Target, a heavy metal-responsive transcriptional regulator from Ilumatobacter fluminis: MRIGEVAEQAAVTTKTIRYYESIGILPTPDRTPSGYRAYDSTTLERLRFIRDAQATGLTLIEIKSILELRGQGERSCEHTRSLVHRQIDEIDVQIHRLEHARGELRELMERADRTDPADCVDEHRCQVIEARCGESHLGERPVAPLQ

Starting design, a 73-residue minibinder: GLKEEIKFLAELEDEKEDMMKESVKEFTELKARNPGMSAELYEEMIDAIMDVFDAILNAIDERIMELQEELQQ

In silico complex, binder last:
Amino acid sequence: MRIGEVAEQAAVTTKTIRYYESIGILPTPDRTPSGYRAYDSTTLERLRFIRDAQATGLTLIEIKSILELRGQGERSCEHTRSLVHRQIDEIDVQIHRLEHARGELRELMERADRTDPADCVDEHRCQVIEARCGESHLGERPVAPLQ
Amino acid sequence: GLKEEIKFLAELEDEKEDMMKESVKEFTELKARNPGMSAELYEEMIDAIMDVFDAILNAIDERIMELQEELQQ
């Protein structure tokens, strides 16, 4: 099945399927010799499981953990060892990114400390310090919908 | 030829899929680093990222399908 066909049968969008692939809850299938990615009934059953688990109140993070444990039980000891190595690698990546984020926040705090306090004492201008620096704060600015 | 164009599009699709996955991962980690980011803002940003890449990947898929049909004729 092509991605559009499995999306229809599972009553989801192609966007949802690709999102699940991006967060690792759904594997990306191999290409056929003809060049397209081929989804199968295993994908359809996994999508139905995700939907049913969400309906019971599980988060996608919890569902991902369940599917990873089931995958370990279905494979050899070599595959299980590979999964553990991937978990360690992901932890190391998170550590490095947290260190980077800490550096970014420290730099931002240092910029705020260098801001002239006189601008904050002037009621007409104090509110703009965050706005002028905040154009680099993606996490605090709403993003307009794509149209 | 057609087979070479299909191979190029498949490689392009692989590249865009990798970019999509990296973008989702990086923004998810940005939320983790910034606990003040609302869940609504995070979801809006992920939705925007996915809209862009889903459109690109669907266009590539459609082009691959068109070329496969021409190759079989």
């Amino acid at each position: 099945m092509r991605i559009g066909e499995v999306a229809e049968q599972a009553a989801v969008t192609t966007k949802t399927i690709r999102y699940y692939e991006s967060i690792g809850i759904l594997p990306t299938p191999d290409r056929t010799p003809s060049g397209y990615r081929a989804y199968d009934s295993t994908t359809l059953e996994r999508l139905r499981f995700i939907r049913d688990a969400q309906a019971t109140g599980l988060t996608l993070i919890e569902i991902k953990s369940i599917l990873e444990l089931r995958g370990q039980g279905e494979r050899s000891c070599e595959h299980t060892r590979s999964l553990v190595h991937r978990q360690i690698d992901e932890i190391d990546v998170q550590i490095h990114r947290l260190e980077h984020a800490r550096g970014e926040l420290r730099e931002l705090m240092e910029r705020a400390d260098r801001t002239d306090p006189a601008d904050c004492v002037d009621e007409h201008r104090c509110q703009v310090i965050e706005a002028r620096c905040g154009e680099s704060h993606l996490g605090e600015r709403p993003v307009a919908p794509l149209q | 030829g057609l087979k070479e164009e299909i191979k190029f599009l498949a490689e392009l699709e692989d590249e865009k899929e990798d970019m999509m996955k990296e973008s989702v991962k990086e923004f998810t980690e940005l939320k983790a680093r910034n606990p003040g980011m609302s869940a609504e803002l995070y979801e809006e940003m992920i939705d925007a990222i996915m809209d862009v890449f889903d459109a690109i990947l669907n266009a590539i898929d459609e082009r691959i399908m068109e070329l496969q049909e021409e190759l079989q004729q």

The site on the target comprises I3, T14, K15, R18, Y19, E21, S22 and I23 in helices, and R2, T28, R31, S34, G35, Y36 and R37 in loops. All structures and binding outcomes here are computed, not measured. Every substitution is made in the binder, on the best design so far, called the current lead.

## Mutant 1

Q: Tell me if M50->F compromises predicted binding.

A: Yes, it does. Position 50 is in the binder's second helix. Neither the starting design nor the mutant docks reliably, so contacts cannot explain why the aromatic ring fares worse. The starting design remains the current lead.

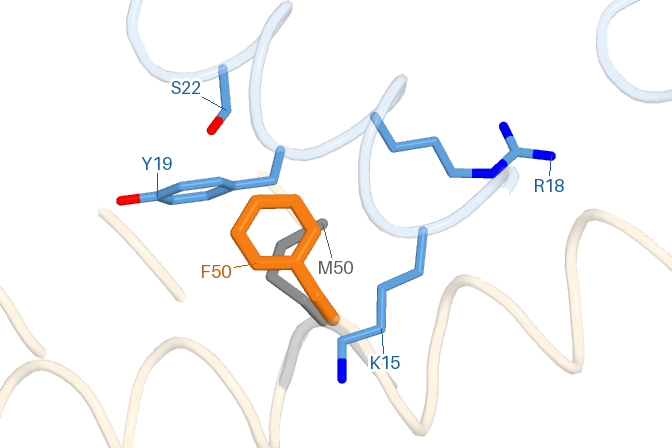
M50->F near target K15, R18, Y19 and S22, with the old side chain gray, the new one orange and target residues blue. Dashes in these pictures mark polar contacts in a single prediction; the description keeps to bonds found in a majority of the models.

## Mutant 2

Q: Could F8->E cost the binder some of its predicted grip on the target?

A: No, the modelled grip tightens, and this becomes the current lead. The complex now has a credible pose, yet E8, in the first helix, makes no lasting contact with the target. The benefit may be indirect, perhaps from added negative charge or the removal of a hydrophobic ring.

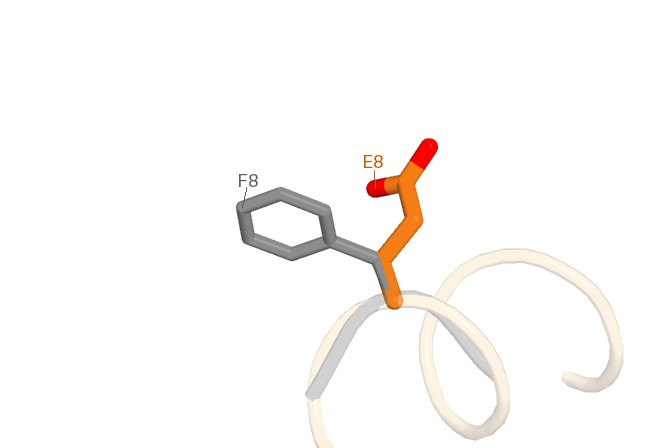
F8->E, with no target residue close enough to draw.

## Mutant 3

Q: Is the D54->F mutant predicted to bind more strongly or more weakly than the current lead?

A: Much more weakly. In the second helix, D54 forms a salt bridge with target R18, hydrogen-bonds to T14 and the K15 backbone, and packs against T14 and K15. Phenylalanine can supply none of those polar bonds, which probably explains why the mutant finds no dependable pose.

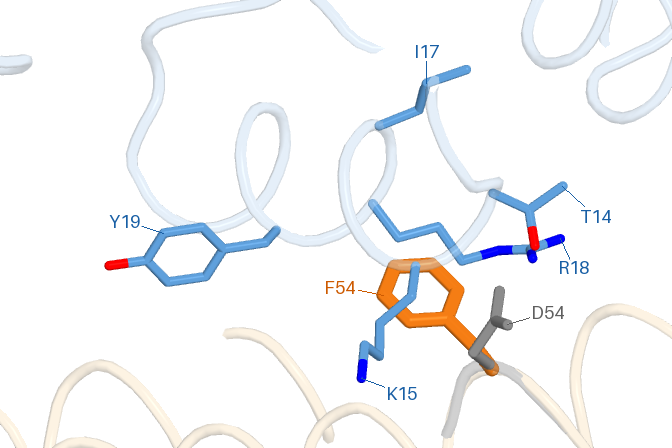
D54->F near target T14, K15 and R18.

## Mutant 4

Q: Tell me if K21->E, D54->L and Q68->L together compromise predicted binding.

A: Yes, severely, and the docking becomes uncertain. K21, in the first helix, normally rests against target S22 and hydrogen-bonds to T28, while Q68, late in the second, bonds to the backbone of target S34. Losing D54 again is a likely cause, but the three effects cannot be separated.

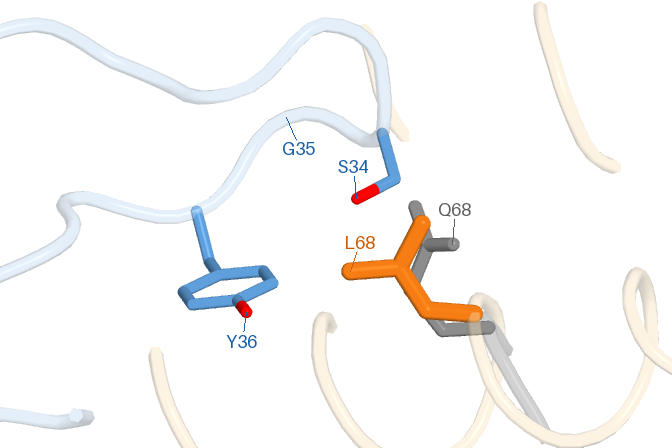
Q68->L near target S34, G35 and Y36.

## Mutant 5

Q: Could E13->W, M50->H and L57->W cost the binder some of its modelled grip?

A: Yes, it loosens greatly, leaving no reliable pose. In the current lead, first-helix E13 pairs with target R31. On the second helix, M50 lies against target K15, R18 and Y19, and L57 against R18. The lost charge, the polar histidine or the bulky tryptophans could each be responsible.

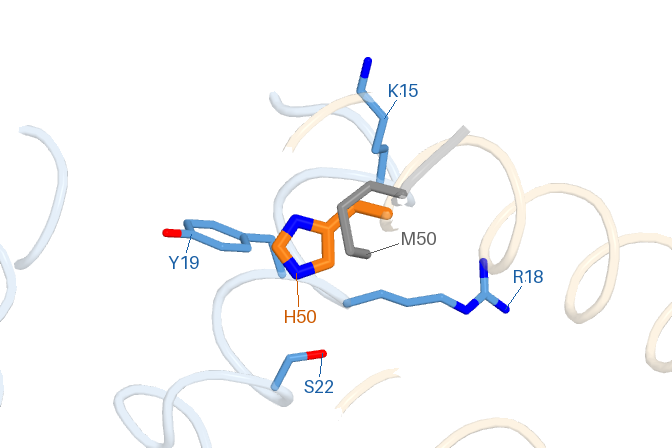
M50->H near target K15, R18 and Y19.

## Mutant 6

Q: Is the mutant with K21->L, I46->M and M50->D a stronger or weaker predicted binder than the current lead?

A: Far weaker, with no settled placement. Leucine cannot keep K21's hydrogen bond to target T28. On the second helix, I46 and M50 both contact target Y19, and aspartate puts a short, charged group in this nonpolar patch. No substitution can be blamed individually.

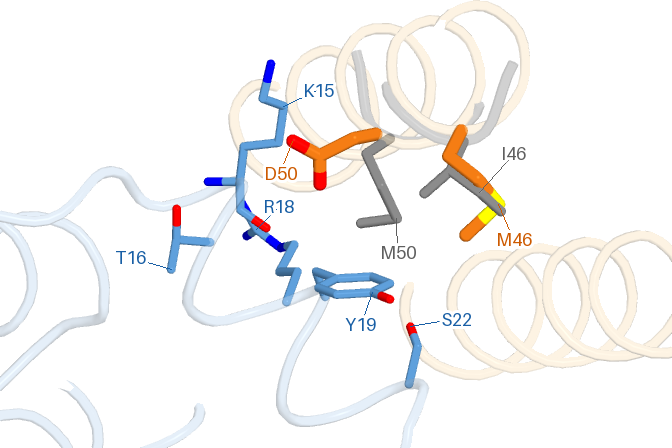
M50->D and I46->M near target K15, R18 and Y19.

## Mutant 7

Q: Tell me if M65->D compromises predicted binding.

A: Yes, it does, so the current lead stays. In the second helix, M65 simply packs against target R2. D65 forms a salt bridge with R2 and both bonds to and packs against target Y36, which binder I64 now touches too. Binder N58 loses a hydrogen bond to target T14, but the contacts do not clearly account for the setback.

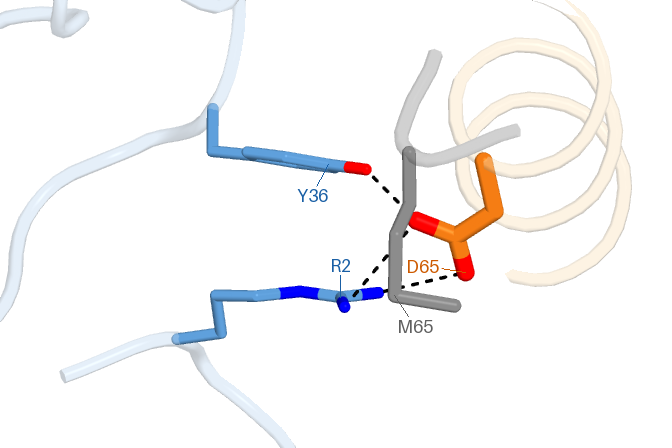
M65->D near target R2 and Y36.

## Mutant 8

Q: Could M50->Q cost the binder some of its predicted grip?

A: Yes, a great deal, and the model no longer places the binder with confidence. Glutamine is close to methionine in length but ends in a polar amide. This suggests that the surface formed by target Y19 and the hydrocarbon stems of K15 and R18 needs a nonpolar partner.

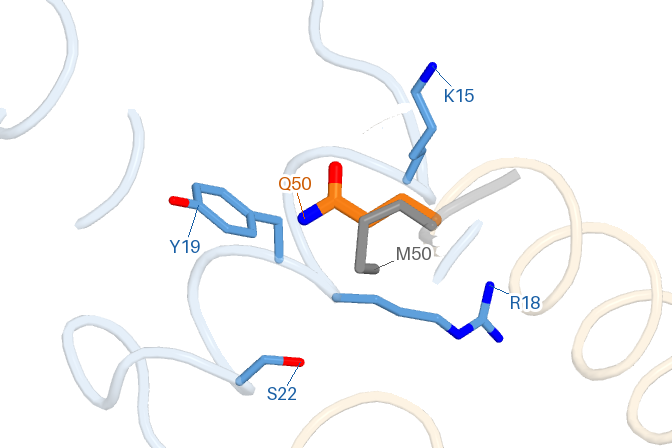
M50->Q near target K15, R18 and Y19.

## Mutant 9

Q: Is the mutant with A10->E, D14->Q and N58->Y expected to bind more strongly or more weakly than the current lead?

A: Far more weakly, and without a trustworthy pose. In the first helix, A10 sits against target R31 with a backbone hydrogen bond, and D14 forms salt bridges with R31 and R37. Second-helix N58 hydrogen-bonds to target T14 and R18. Enlarging two small residues and neutralizing an acid may all contribute.

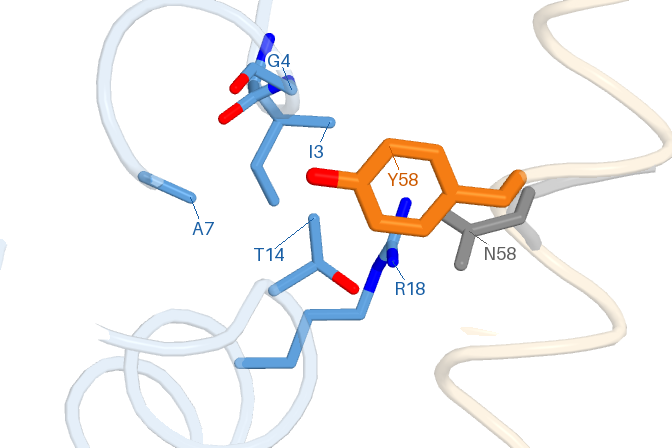
N58->Y near target I3, T14 and R18.

## Mutant 10

Q: Tell me if F27->L, M65->D and Q68->H together compromise predicted binding.

A: They don't; they strengthen it, and all three enter the current lead. D65 pairs with target R2 and hydrogen-bonds to Y36. H68 keeps the bond to the target's S34 backbone and adds packing on Y36. Binder I64 also reaches Y36, and binder E17 gains a salt bridge with target R31. Position 27, in the first helix, has no persistent target contact before or after. Since M65->D alone fared worse, its value appears to depend on one or both companions.

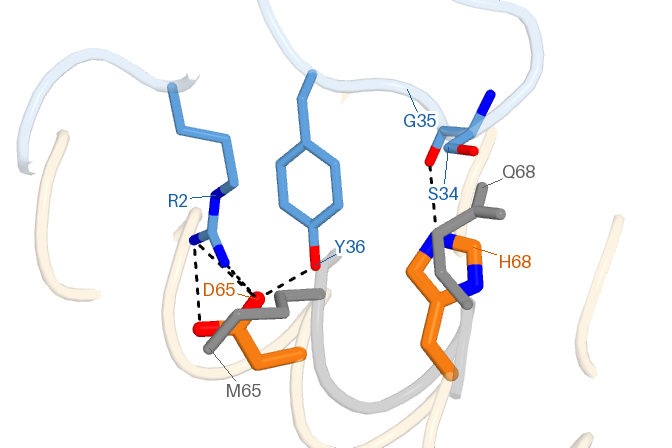
Q68->H and M65->D near target R2, S34 and Y36.

## Mutant 11

Q: Could D14->W, K21->A and L57->Q cost the binder some of its modelled grip?

A: Yes, it slackens sharply, and no convincing pose remains. Tryptophan cannot replace D14's salt bridges to target R31 and R37, alanine lacks K21's reach toward target S22 and T28, and glutamine makes the contact with target R18 polar. Their separate costs are unknown.

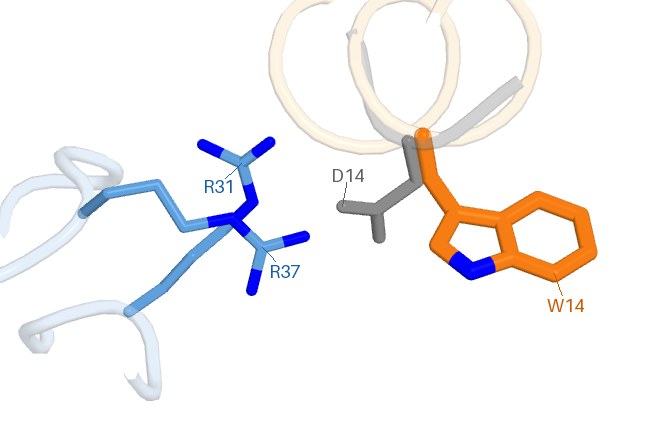
D14->W near target R31 and R37.

## Mutant 12

Q: Is the mutant with E13->V, E17->D and M50->Q a stronger or weaker predicted binder than the current lead?

A: Much weaker, with its docking unresolved. Valine removes the charge that pairs with target R31, and aspartate shortens the first-helix acid that reaches R31 and R37. M50->Q was already very damaging alone, so this says little about the other two.

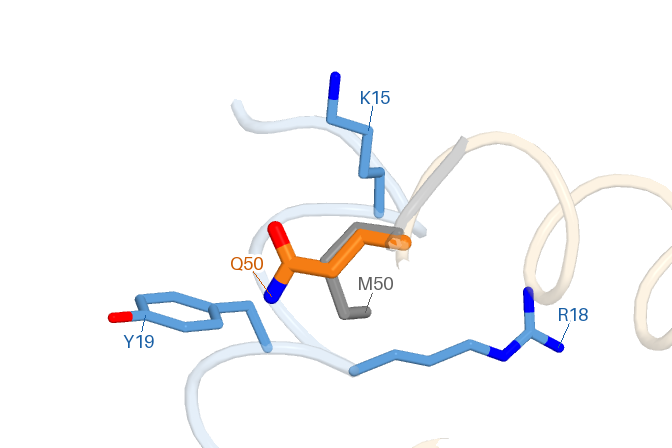
M50->Q near target K15, R18 and Y19.

## Mutant 13

Q: Tell me if L57->F compromises predicted binding.

A: Yes, heavily. L57 packs against target R18, and with phenylalanine the binder has no dependable pose. Both residues are hydrophobic, so size or shape is the likely problem. The mutants carrying tryptophan or glutamine here also fared badly, though alongside other changes.

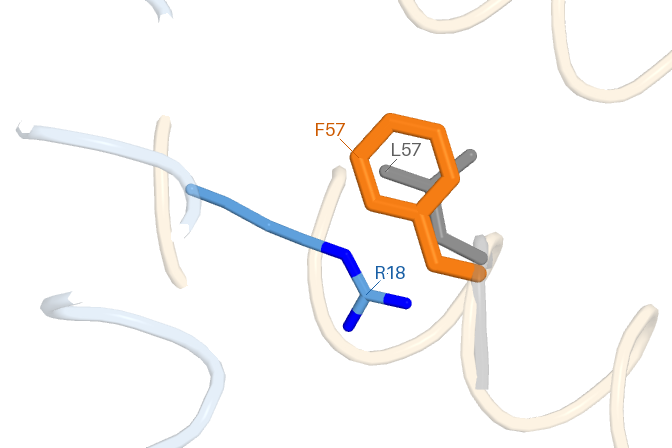
L57->F near target R18.

## Mutant 14

Q: Could E17->D, K21->Y and M50->L cost the binder some of its predicted grip?

A: Yes, much of it, although the binder still docks. D17 keeps the salt bridge to target R37 but loses R31. Y21 packs against target E21 and S22 without the bond to T28, and L50 touches target K15 and Y19 but not R18. Among other shifts, binder E13 gains a bridge to target R37, while D54 and D65 each lose a backbone hydrogen bond. Even conservative changes may leave side chains too short for their partners.

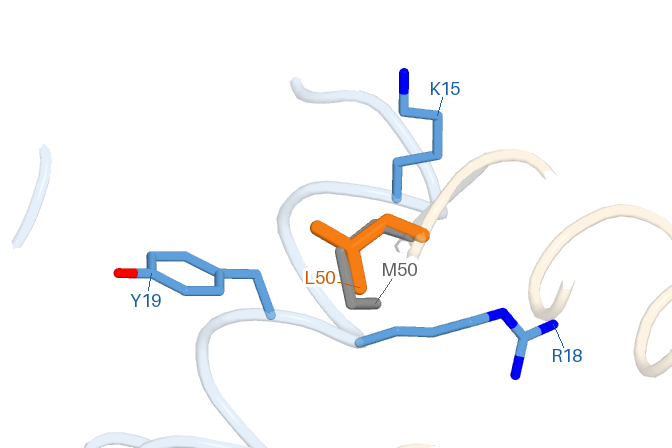
M50->L near target K15, R18 and Y19.

## Mutant 15

Q: Is the mutant with K16->D, S23->N and I64->M expected to bind more strongly or more weakly than the current lead?

A: More strongly, and all three are carried forward. In the second helix, M64 keeps I64's contact with target Y36 and extends to G35, while binder E13 loses its packing on target R31. Positions 16 and 23, in the first helix, make no sustained target contact in either design. Methionine's reach may help, as may extra negative charge near a basic site, but neither is tested alone.

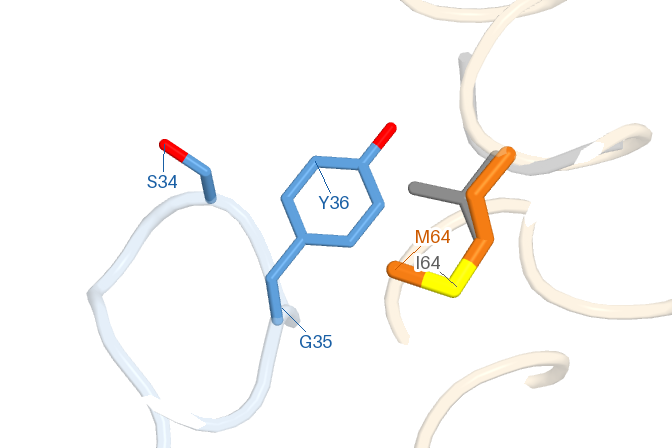
I64->M near target S34, G35 and Y36.

## Mutant 16

Q: Tell me if M50->Q compromises predicted binding in this current lead.

A: Yes, drastically, and the pose again becomes unreliable. The improvements elsewhere evidently cannot make up for disturbing M50's packing against target K15, R18 and Y19.

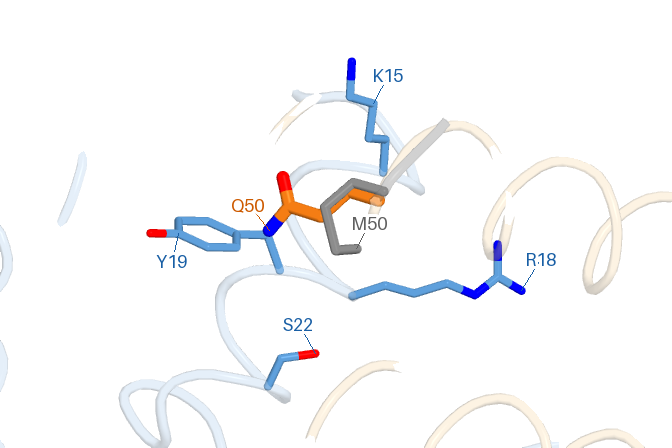
M50->Q near target K15, R18, Y19 and S22.

## Mutant 17

Q: Could E17->A, K21->Q and D65->Q cost the binder some of its modelled grip?

A: Yes, it weakens greatly, though a pose survives. A17 only grazes target R37, with both salt bridges gone. Q21 still touches target S22 but loses T28. Q65 lies against target R2 without the salt bridge or the bonds to Y36. New contacts from binder E13 to target R37 and binder D61 to target R2 apparently cannot offset these losses.

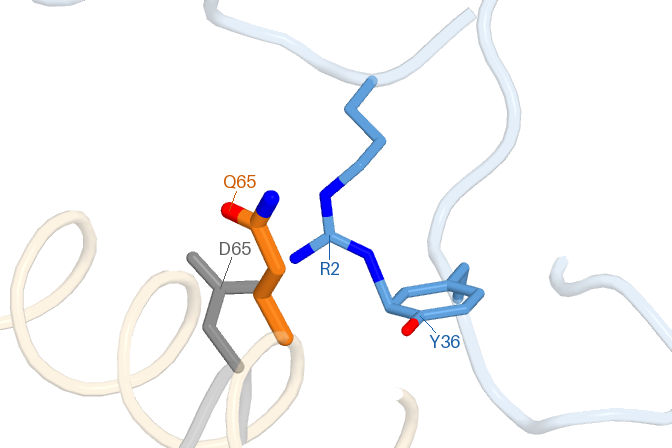
D65->Q near target R2 and Y36.

## Mutant 18

Q: Is the E17->Y mutant a stronger or weaker predicted binder than the current lead?

A: Weaker, so it is not kept. Y17 packs against target R18, E21 and T28 and hydrogen-bonds to E21, and binder E13 regains its packing on target R31. These contacts seem to be worth less than E17's salt bridges to target R31 and R37.

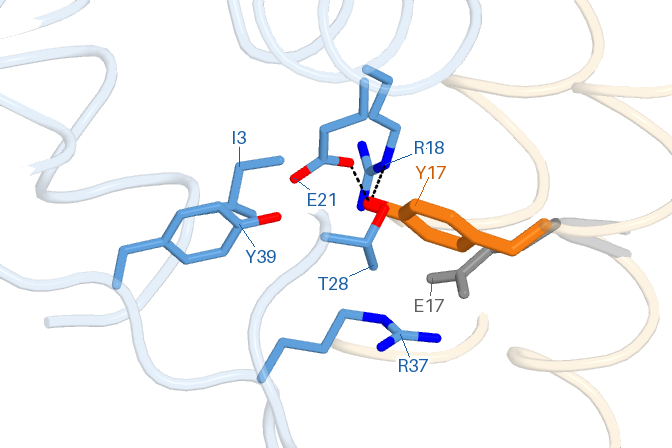
E17->Y near target R18, E21, T28 and R37.

## The final design

The best design overall is mutant 15, which carries F8->E, K16->D, S23->N, F27->L, I64->M, M65->D and Q68->H. It has a confidently modelled interface and is predicted to bind far better than the starting design.

Final sequence: GLKEEIKELAELEDEDEDMMKENVKELTELKARNPGMSAELYEEMIDAIMDVFDAILNAIDERMDELHEELQQ

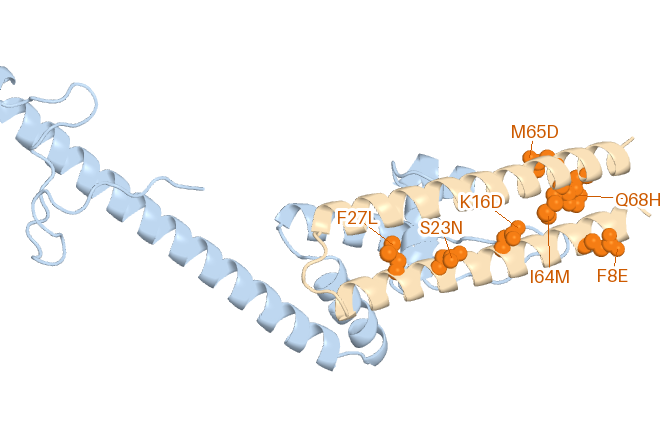
The final complex, with the target pale blue, the binder pale orange and the side chains that differ from the start as orange spheres.

## What this target wants

The predictions favor acidic side chains facing the target's basic ones. On the binder's first helix, E13, D14 and E17 engage target R31, and the latter two also reach R37. On the second, D47 and D51 pair with target K15, D54 and D61 with R18, and D65 with R2. Single substitutions support keeping D54 and E17, whereas D65 appears in an improved design only with other changes.

Among these charges, the models favor aliphatic packing: binder M50 against target K15, R18 and Y19, and L57 against R18. Binder I46 adds contact with target Y19, M20 with R18, and V24 with S22. At the edges, binder M64 and H68 cover the target's S34 to Y36 loop, while hydrogen bonds link binder K21 to target T28, N58 to R18, and the backbone of a small A10 to R31.

The predictions argue against a polar residue at binder position 50, against aromatic replacements at 17, 50, 54 or 57, and against combinations that strip away salt bridges. A substitution that adds contacts does not necessarily improve predicted binding, and one away from the interface, such as F8->E, can.